# Designing an antibody against a DUF3144 domain-containing protein

Target, a DUF3144 domain-containing protein from Alphaproteobacteria: MPDDIDNLNRKSRRAAAKTEGALDTMAFLKLADKFIDVANRENRNIKASDVHMAFLFAAARYNAHVAKNVLDVDNHEVFVKEMAEQYKEMLRQHLGDESLEPKQEKPAAKPSKPEDFLAD

Starting Fv, with heavy (HC) and light (LC) chains each numbered sequentially: VH: EVQLVESGGGLVQPGGSLRLSCAASGFKLALHVIHWVRQAPGKGLEWVASIAPFLDSTSYADSVKGRFTISADTSKNTAYLQMNSLRAEDTAVYYCARHDFAIPTVDDDSPIYNTTYWGQGTLVTVSS VL: DIQMTQSPSSLSASVGDRVTITCRASQSIDDDLAWYQQKPGKAPKLLIYSADKLQSGVPSRFSGSRSGTDFTLTISSLQPEDFATYYCQQLESDRATFGQGTKVEIK

Predicted complex (target, then binder):
């Protein structure tokens, strides 16, 4: 009977959802790659210094949506603190990755923008 | 420069154990997937195990599951492959590798450098 | 596991020949396939990533293509340095399996 087949499919889908509760490693990295591909496309016409700030803005907006509407986070400031610490650690580690530097000698440093917030 | 260096290979009797090391330099392995890949003499490449420390995730080929354990010590920037209950068919050169998926471009048409890094390999021989 | 069936297992060719090597995935892997070249005693060298993207520094005579679950590495005009063994690898999952390899030999 079709009902028996439908019941088996329902049980199979619930088991798959249980085992698929977390994104596997390669799926996570490929998802991150898709976002970087978008940034690379925009960089053809927009400076990287503008692209990376738009990227950061978008991440904050999306993560706020997830916190409010998907995760039902009780304490927003705890969430902000935890997300900020995770981002800082990832940023520090990626800044130490020498594969993000070209193999050829870099040109002499270009003049910096007039304002550097670290220079008070 | 990004480098991976394997060590710990050698001659061991069947049923014995070895621990291989993959020392990373030029990057922090905590945010990367590290793979062990082996190649038996005259044979092809075989994926063995993977670790992603940032996701607390490991995976193993069926041929080694239950006998091999991949791990990482991020404070030493080193991945390990603990190999127990070794068999003759485990005889191979063992490589560690890093594979990048997302390579950014910035303001320059210069080619993005290497997206995959391999160590030199370390030989494991399982023989009586 | 996703099985990668690579063919042929070996081939003989002359300098200047067009060489085609194929891999078939046992299930969909999107474009998540890499091609490697390996010479004796050396670690594999990446040629193609994401099915059809040429790695920096690899000669343009190498190309990759995809049709469904069938993937092809093409060498448009074989050169003496191209005699090697070639492998495909799927990267759809962290169980990143390889094809069996194709040895390209001089005729």
């Amino acid at each position: 009977m079709p009902d028996d087949i439908d019941n088996l499919n329902r049980k199979s889908r619930r088991a798959a959802a249980k085992t698929e509760g977390a994104l596997d490693t390669m799926a996570f990295l490929k998802l991150a790659d898709k976002f970087i591909d978008v940034a690379n496309r925009e960089n053809r016409n927009i400076k990287a210094s503008d692209v990376h700030m738009a990227f950061l803005f978008a991440a904050a907006r999306y993560n706020a949506h997830v916190a409010k509407n998907v995760l039902d986070v009780d304490n927003h400031e705890v969430f902000v603190k935890e997300m900020a610490e995770q981002y800082k650690e990832m940023l520090r580690q990626h800044l130490g990755d020498e594969s993000l530097e070209p193999k050829q000698e870099k040109p002499a440093a270009k003049p910096s923008k007039p304002e550097d917030f670290l220079a008070d | 420069e990004v480098q991976l260096v394997e060590s710990g290979g050698g001659l061991v009797q069947p049923g014995g154990s070895l621990r291989l090391s993959c020392a990373a330099s030029g990057f922090k392995l905590a945010l990367h997937v590290i793979h062990w890949v082996r190649q038996a003499p005259g044979k092809g490449l075989e994926w063995v195990a993977s670790i992603a420390p940032f996701l607390d995730s490991t995976s193993y080929a069926d041929s080694v599951k239950g006998r091999f354990t991949i791990s990482a010590d991020t404070s030493k920037n080193t991945a390990y492959l603990q190999m127990n209950s070794l068999r003759a068919e485990d005889t191979a050169v063992y490589y560690c590798a890093r594979h990048d998926f997302a390579i950014p471009t910035v303001d320059d048409d210069s080619p993005i450098y290497n997206t995959t890094y391999w160590g030199q390999g370390t030989l494991v021989t399982v023989s009586s | 596991d996703i099985q990668m069936t690579q063919s042929p297992s070996s081939l003989s060719a002359s300098v200047g020949d067009r060489v085609t090597i194929t891999c078939r995935a046992s299930q969909s892997i999107d474009d998540d396939l890499a091609w490697y070249q390996q010479k004796p005693g050396k670690a594999p060298k990446l040629l193609i990533y994401s099915a059809d993207k040429l790695q920096s520094g690899v000669p343009s005579r190498f190309s990759g293509s995809r049709s469904g679950t069938d993937f092809t590495l093409t060498i448009s005009s074989l050169q003496p340095e191209d005699f090697a063994t070639y492998y495909c690898q799927q990267l759809e999952s962290d169980r990143a399996t390889f094809g069996q390899g194709t040895k390209v030999e001089i005729k």

Every structure and outcome here is a computed prediction, with no lab measurement behind it.

## Candidate 1

Is LC D32->W predicted to bind at least as well as the starting design?

Result: Yes, and better. In CDR-L1, the aspartate forms a salt bridge with target K30. Tryptophan gives that up but packs against both K30 and D33, while HC V33 loses target L29. A broad ring may suit this patch better than a negative charge near D33. This becomes the current lead.

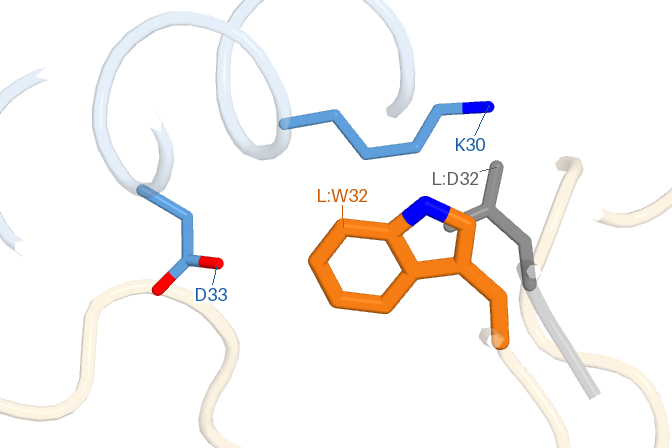
LC D32->W beside target K30 and D33, with the old side chain gray, the new one orange and the target blue. Dashes in these pictures mark polar contacts in a single prediction; the text counts only contacts that most of the models share.

## Candidate 2

How does HC A102->P stack up against the current lead on predicted binding?

Result: Behind it. This CDR-H3 alanine nestles against target A32, D33 and I36. The variant has no reliable pose to inspect, though proline's rigid backbone may fit poorly in the loop as it stands.

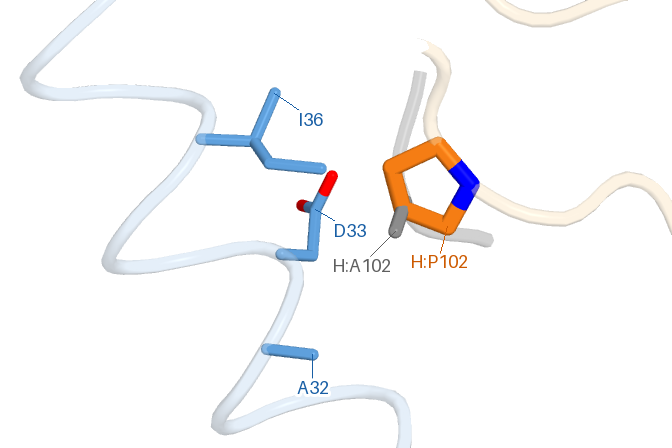
HC A102->P laid onto the earlier pose, near target A32, D33 and I36.

## Candidate 3

Imagine the lead with only HC Y113->F changed. How would its predicted affinity compare?

Result: Lower. The CDR-H3 tyrosine rests on target S99 and L100, whereas phenylalanine only grazes L29 and D33. HC F101 also loses target M26. The ring seems to leave one site without settling into another.

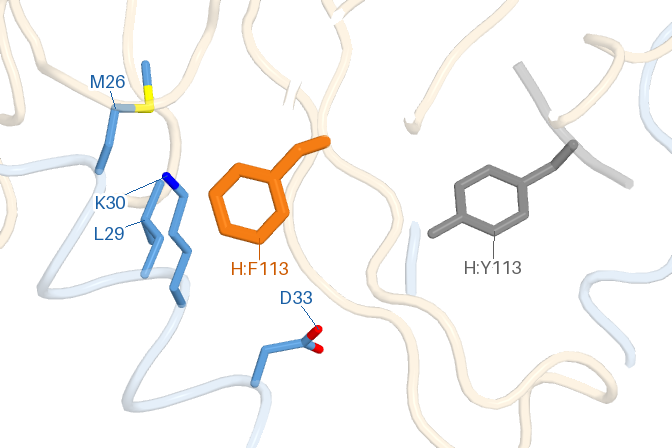
HC Y113->F near target M26, L29, K30 and D33, with the old binder laid onto the new pose.

## Candidate 4

Can LC S93->T equal or beat the lead's predicted binding?

Result: Yes, it roughly matches it. Serine in CDR-L3 brushes target M26, and threonine brushes M26 and K30, probably too lightly to matter. The lead stays.

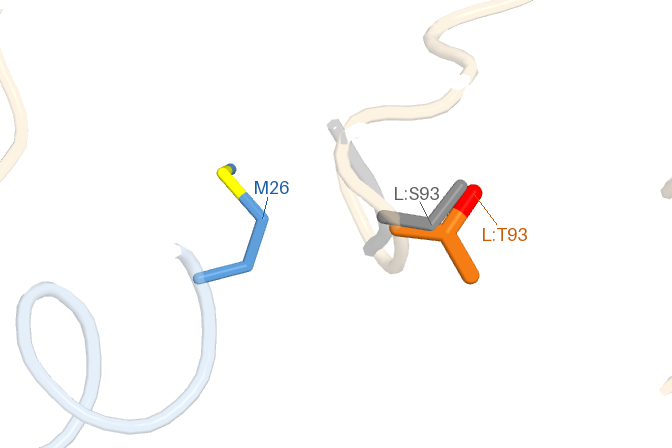
LC S93->T near target M26, with the old binder laid onto the new pose.

## Candidate 5

Where does HC I112->L/Y117->L stand against the lead in predicted binding?

Result: Behind it. In CDR-H3, I112 grazes target K103 and Y117 lies against target S99. The variant cannot be placed confidently, and the two effects cannot be separated.

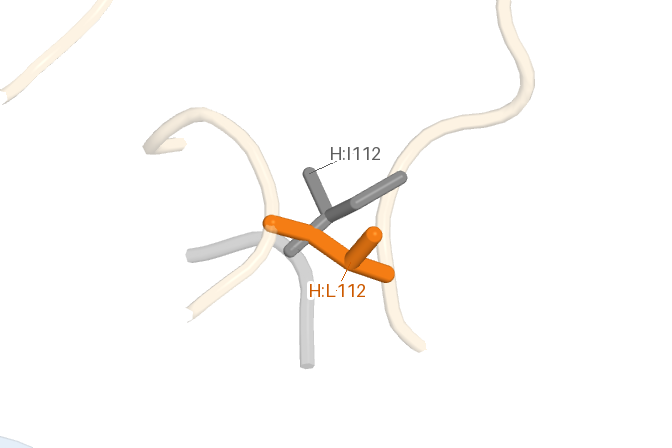
HC I112->L laid onto the earlier pose, with no target residue close enough to draw.

## Candidate 6

Suppose the lead carries HC L55->Q. What happens to its modelled affinity?

Result: It falls. The CDR-H2 leucine covers target T25 and F28, while glutamine keeps only F28. A polar amide is probably a poorer partner for this largely nonpolar patch.

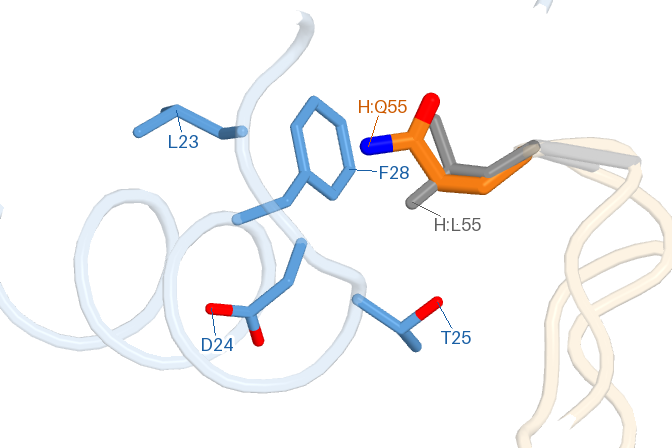
HC L55->Q near target T25 and F28, with the old binder laid onto the new pose.

## Candidate 7

Is HC I103->R expected to bind at least as well as the lead?

Result: Yes, about equally. This CDR-H3 position keeps its backbone hydrogen bonds to target D33 and N40, and arginine adds a salt bridge to D33. HC Y113 loses target L100, perhaps cancelling the gain. The lead is unchanged.

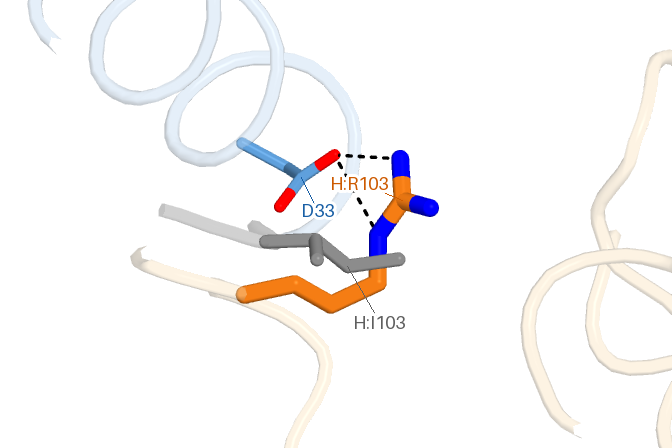
HC I103->R beside target D33.

## Candidate 8

How does HC K28->Y/L55->E compare with the lead on predicted binding?

Result: It trails. In CDR-H1, tyrosine leans on target Q93 just as lysine does. Glutamate at HC 55 keeps target T25 and gains a salt bridge to R13 and a backbone hydrogen bond to R14, but loses F28. Neither change is isolated, though the result fits a preference for leucine at HC 55.

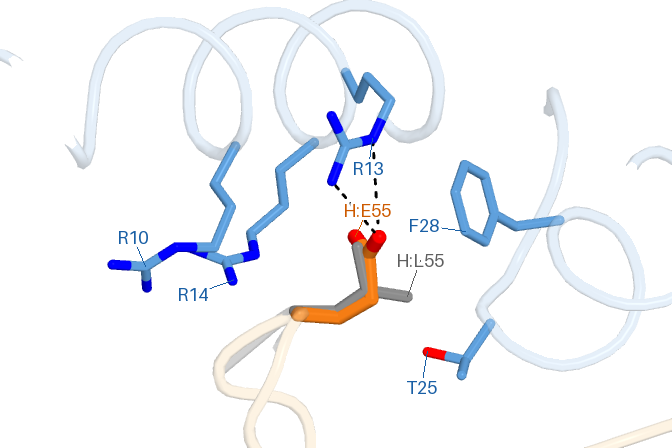
HC L55->E near target R13, R14, T25 and F28, with the old binder laid onto the new pose.

## Candidate 9

Picture the lead with HC L31->V/LC E92->L. How would its predicted affinity compare?

Result: Roughly unchanged. The shorter valine in CDR-H1 keeps target Q93 and H94 but loses M90. In CDR-L3, leucine drops the salt bridge to target K30 while retaining the backbone hydrogen bond. Both losses appear tolerable, and the lead stays.

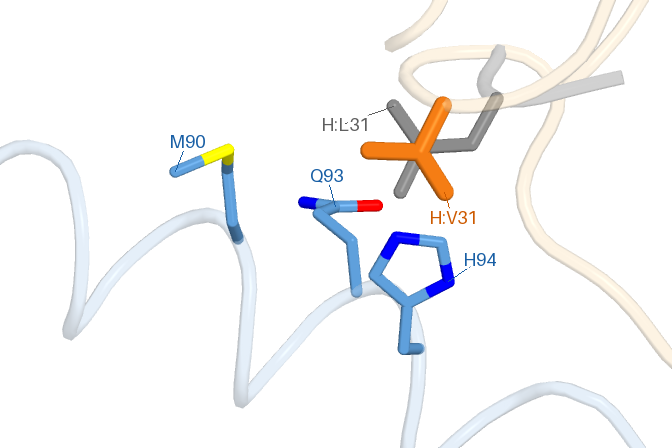
HC L31->V beside target M90, Q93 and H94.

## Candidate 10

Does HC A52->T/I103->L/D107->L/LC D94->W reach the lead's predicted binding?

Result: No, it falls far short. In the lead, HC A52 in CDR-H2 touches target T25, and LC D94 in CDR-L3 touches M26. HC I103 makes backbone hydrogen bonds to target D33 and N40, and HC D107 makes one to N43. No dependable pose emerges for the variant, so the cause is unclear.

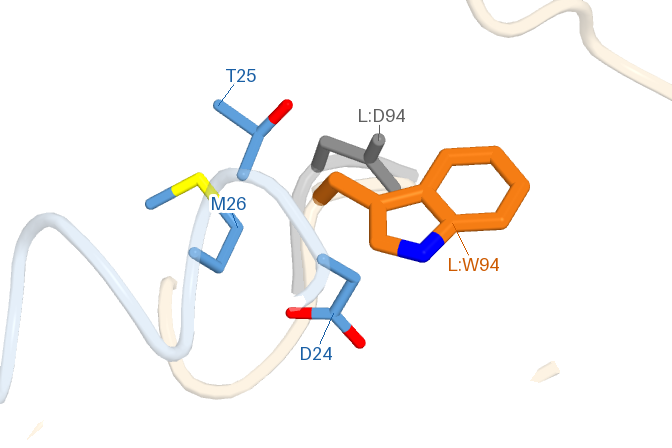
LC D94->W laid onto the earlier pose, near target D24, T25 and M26.

## Candidate 11

How does HC K28->R/H32->Y/A102->P/Y113->F stack up against the lead on predicted binding?

Result: Ahead of it. In CDR-H1, R28 goes beyond lysine's packing on target Q93, hydrogen bonding to Q93, D97 and the G96 backbone. HC Y32 packs and hydrogen bonds with target D97, which histidine only skims.

The pose shifts, and HC E1 and V2 let go of target E98 and S99. HC P102 keeps only target D33, while HC F113 moves from S99 and L100 onto L29, K30 and D33. Those two changes each hurt alone, so their value seems to depend on context. No single change can take the credit, and all four enter the new lead.

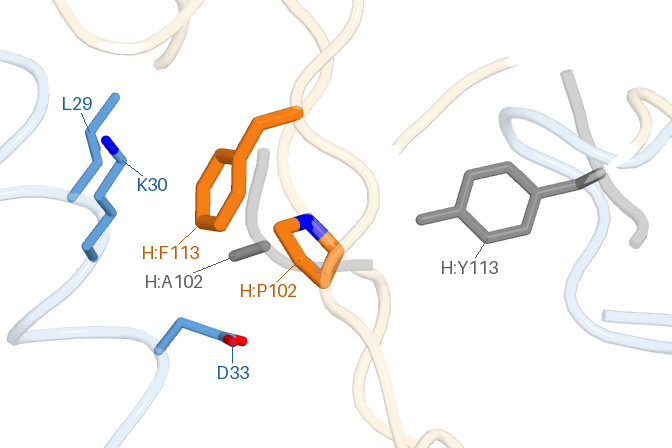
HC Y113->F/A102->P near target L29, K30 and D33, with the old binder laid onto the new pose.

## Candidate 12

Imagine the lead with HC H99->L/V106->L/F113->Y/LC S93->T. Where would its modelled affinity land?

Result: Lower. In CDR-H3, L99 preserves histidine's contact with target M26, but L106 loses valine's faint contacts and Y113 loses the packing on target L29, K30 and D33. LC 93 still just brushes the target. The restored hydroxyl may suit this pose poorly, but the pose also shifts and the changes are not separated.

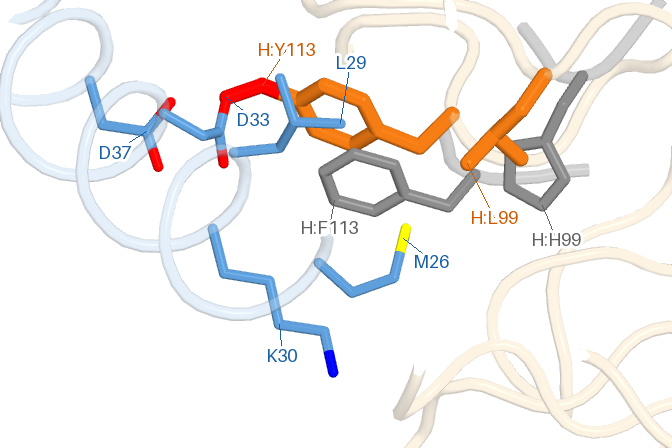
HC F113->Y/H99->L near target M26, L29, K30 and D33.

## Candidate 13

Can HC D100->F/Y117->N match the lead's predicted binding?

Result: No, it falls short. Neither CDR-H3 position steadily touches the target in the lead, and afterwards only F100 grazes target L29. The pose moves, with HC F101 trading target D33 and I36 for H94. The effect may be indirect, through loop shape.

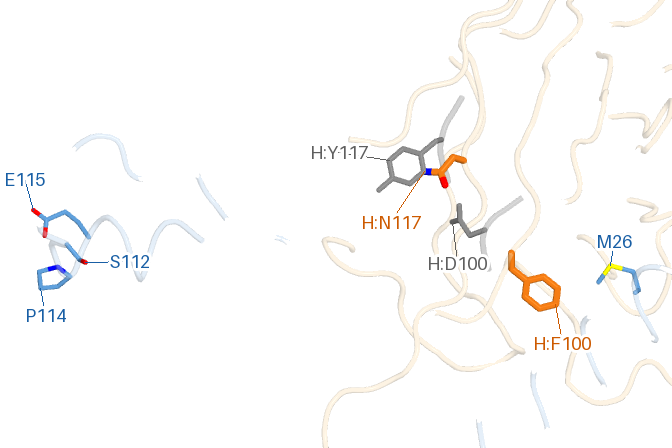
HC Y117->N/D100->F with target M26, S112, P114 and E115.

## Candidate 14

How does HC I103->R/V106->P fare against the lead on predicted binding?

Result: It comes out ahead. Isoleucine only skims target S99 and L100. Arginine hydrogen bonds to the backbone of S99 and E101 and packs against L100 and K103, despite sharing the lysine's positive charge. HC P106, like valine, lightly touches target N40 and R44, and may stiffen CDR-H3.

Arginine alone was neutral in candidate 7, so the newer pose or the proline may matter. Both changes join the lead.

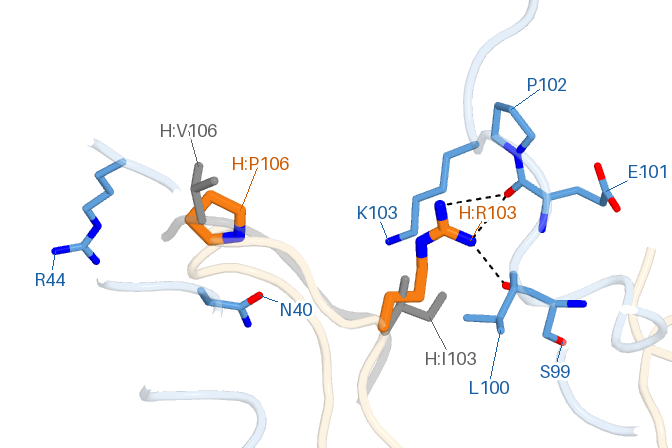
HC I103->R/V106->P near target N40, R44, S99, L100, E101 and K103.

## Candidate 15

Suppose the lead gains HC T105->S/LC E92->L. How would its predicted affinity compare?

Result: About the same. Serine in CDR-H3 keeps the backbone hydrogen bond to target N40. LC L92 again keeps its backbone bond to target K30 without the salt bridge, while HC D109 gains a salt bridge to target R44. Backbone bonding probably explains the tolerance. The lead stays.

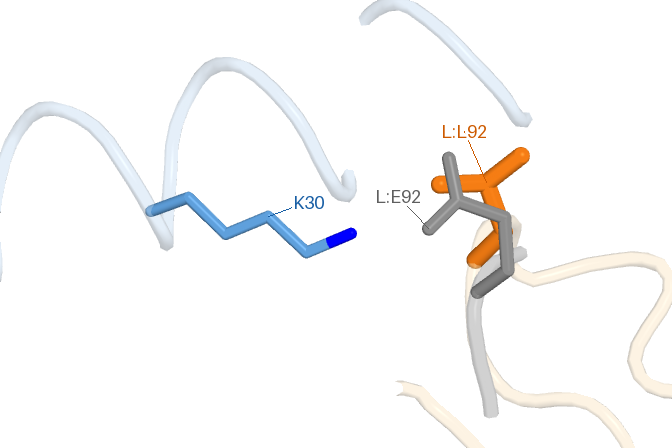
LC E92->L beside target K30.

## Candidate 16

Is HC R28->N/LC E92->S/S93->A/D94->T predicted to bind at least as well as the lead?

Result: Yes, it is roughly level. HC N28 still hydrogen bonds to target Q93 and D97 but loses G96. LC S92 keeps only the backbone bond to target K30, and LC 93 remains peripheral. LC T94 replaces a like-charge encounter with target D24 with hydrogen bonds to D24, T25 and M26. Gains and losses may balance, and the lead stays.

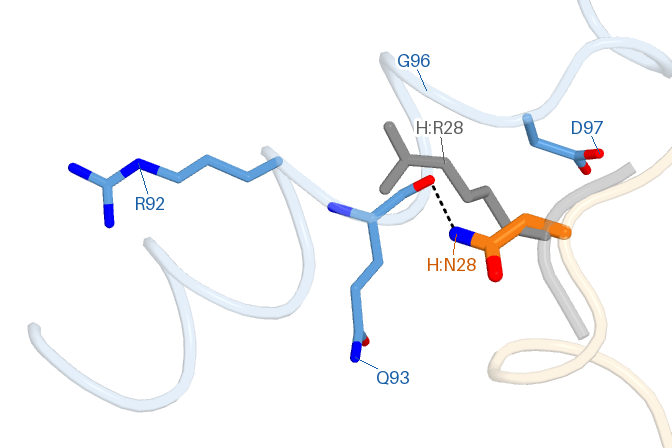
HC R28->N near target R92, Q93, G96 and D97.

## Candidate 17

How does HC R28->H/S57->L/H99->M/D107->Q stack up against the lead on predicted binding?

Result: Behind it. HC H28 touches target Q93 and G96 without arginine's hydrogen bonds, and L57 in CDR-H2 loses serine's bond to target T25. HC M99 adds target L29 to its M26 contact, while HC 107 stays clear of the target. The lost hydrogen bonds are plausible causes, though none is tested alone.

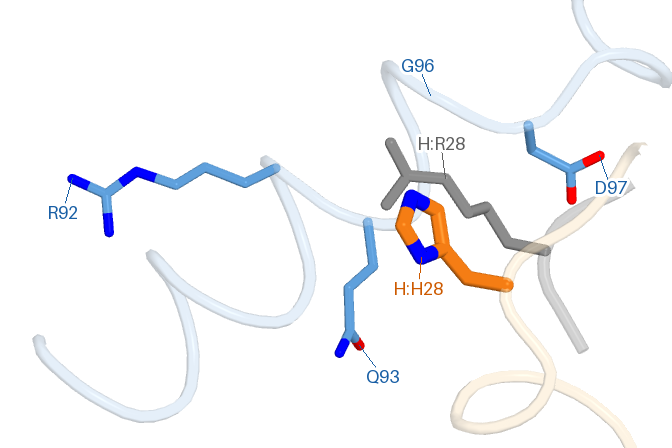
HC R28->H near target R92, Q93, G96 and D97.

## What this target wants

The best design is candidate 14, carrying HC K28->R/H32->Y/A102->P/I103->R/V106->P/Y113->F/LC D32->W. Its predicted binding is far better than the start's, with a moderately confident interface.

Final design: VH: EVQLVESGGGLVQPGGSLRLSCAASGFRLALYVIHWVRQAPGKGLEWVASIAPFLDSTSYADSVKGRFTISADTSKNTAYLQMNSLRAEDTAVYYCARHDFPRPTPDDDSPIFNTTYWGQGTLVTVSS VL: DIQMTQSPSSLSASVGDRVTITCRASQSIDDWLAWYQQKPGKAPKLLIYSADKLQSGVPSRFSGSRSGTDFTLTISSLQPEDFATYYCQQLESDRATFGQGTKVEIK

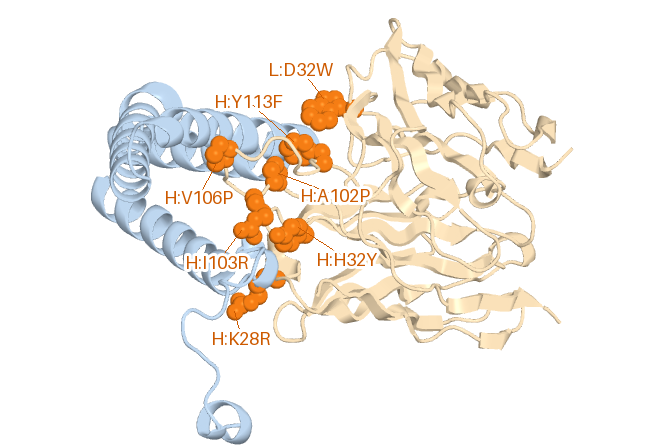
The final complex, with the target pale blue, the binder pale orange and changed side chains as orange spheres.

Along the target helix from T25 to I36, the predictions favor hydrophobic and aromatic cover: HC F54, L55, F101 and, in the final pose, F113, plus LC W32 against target K30. At the edges, HC S57 hydrogen bonds to target T25 and the HC T105 backbone to N40.

Along target Q93 to K103, they favor hydrogen bond donors: HC R28 for Q93 and G96, HC Y32 for D97, and HC R103 for the S99 and E101 backbone. These arrive in combinations, so their individual worth is uncertain.

Salt bridges to target K30 look dispensable, and LC 92 and 93 tolerate substitution. The predictions argue against polar replacements for HC L55, and against introducing HC P102 or F113 alone. They also suggest care with HC D100 and Y117, where a paired change hurts even though neither steadily touches the target.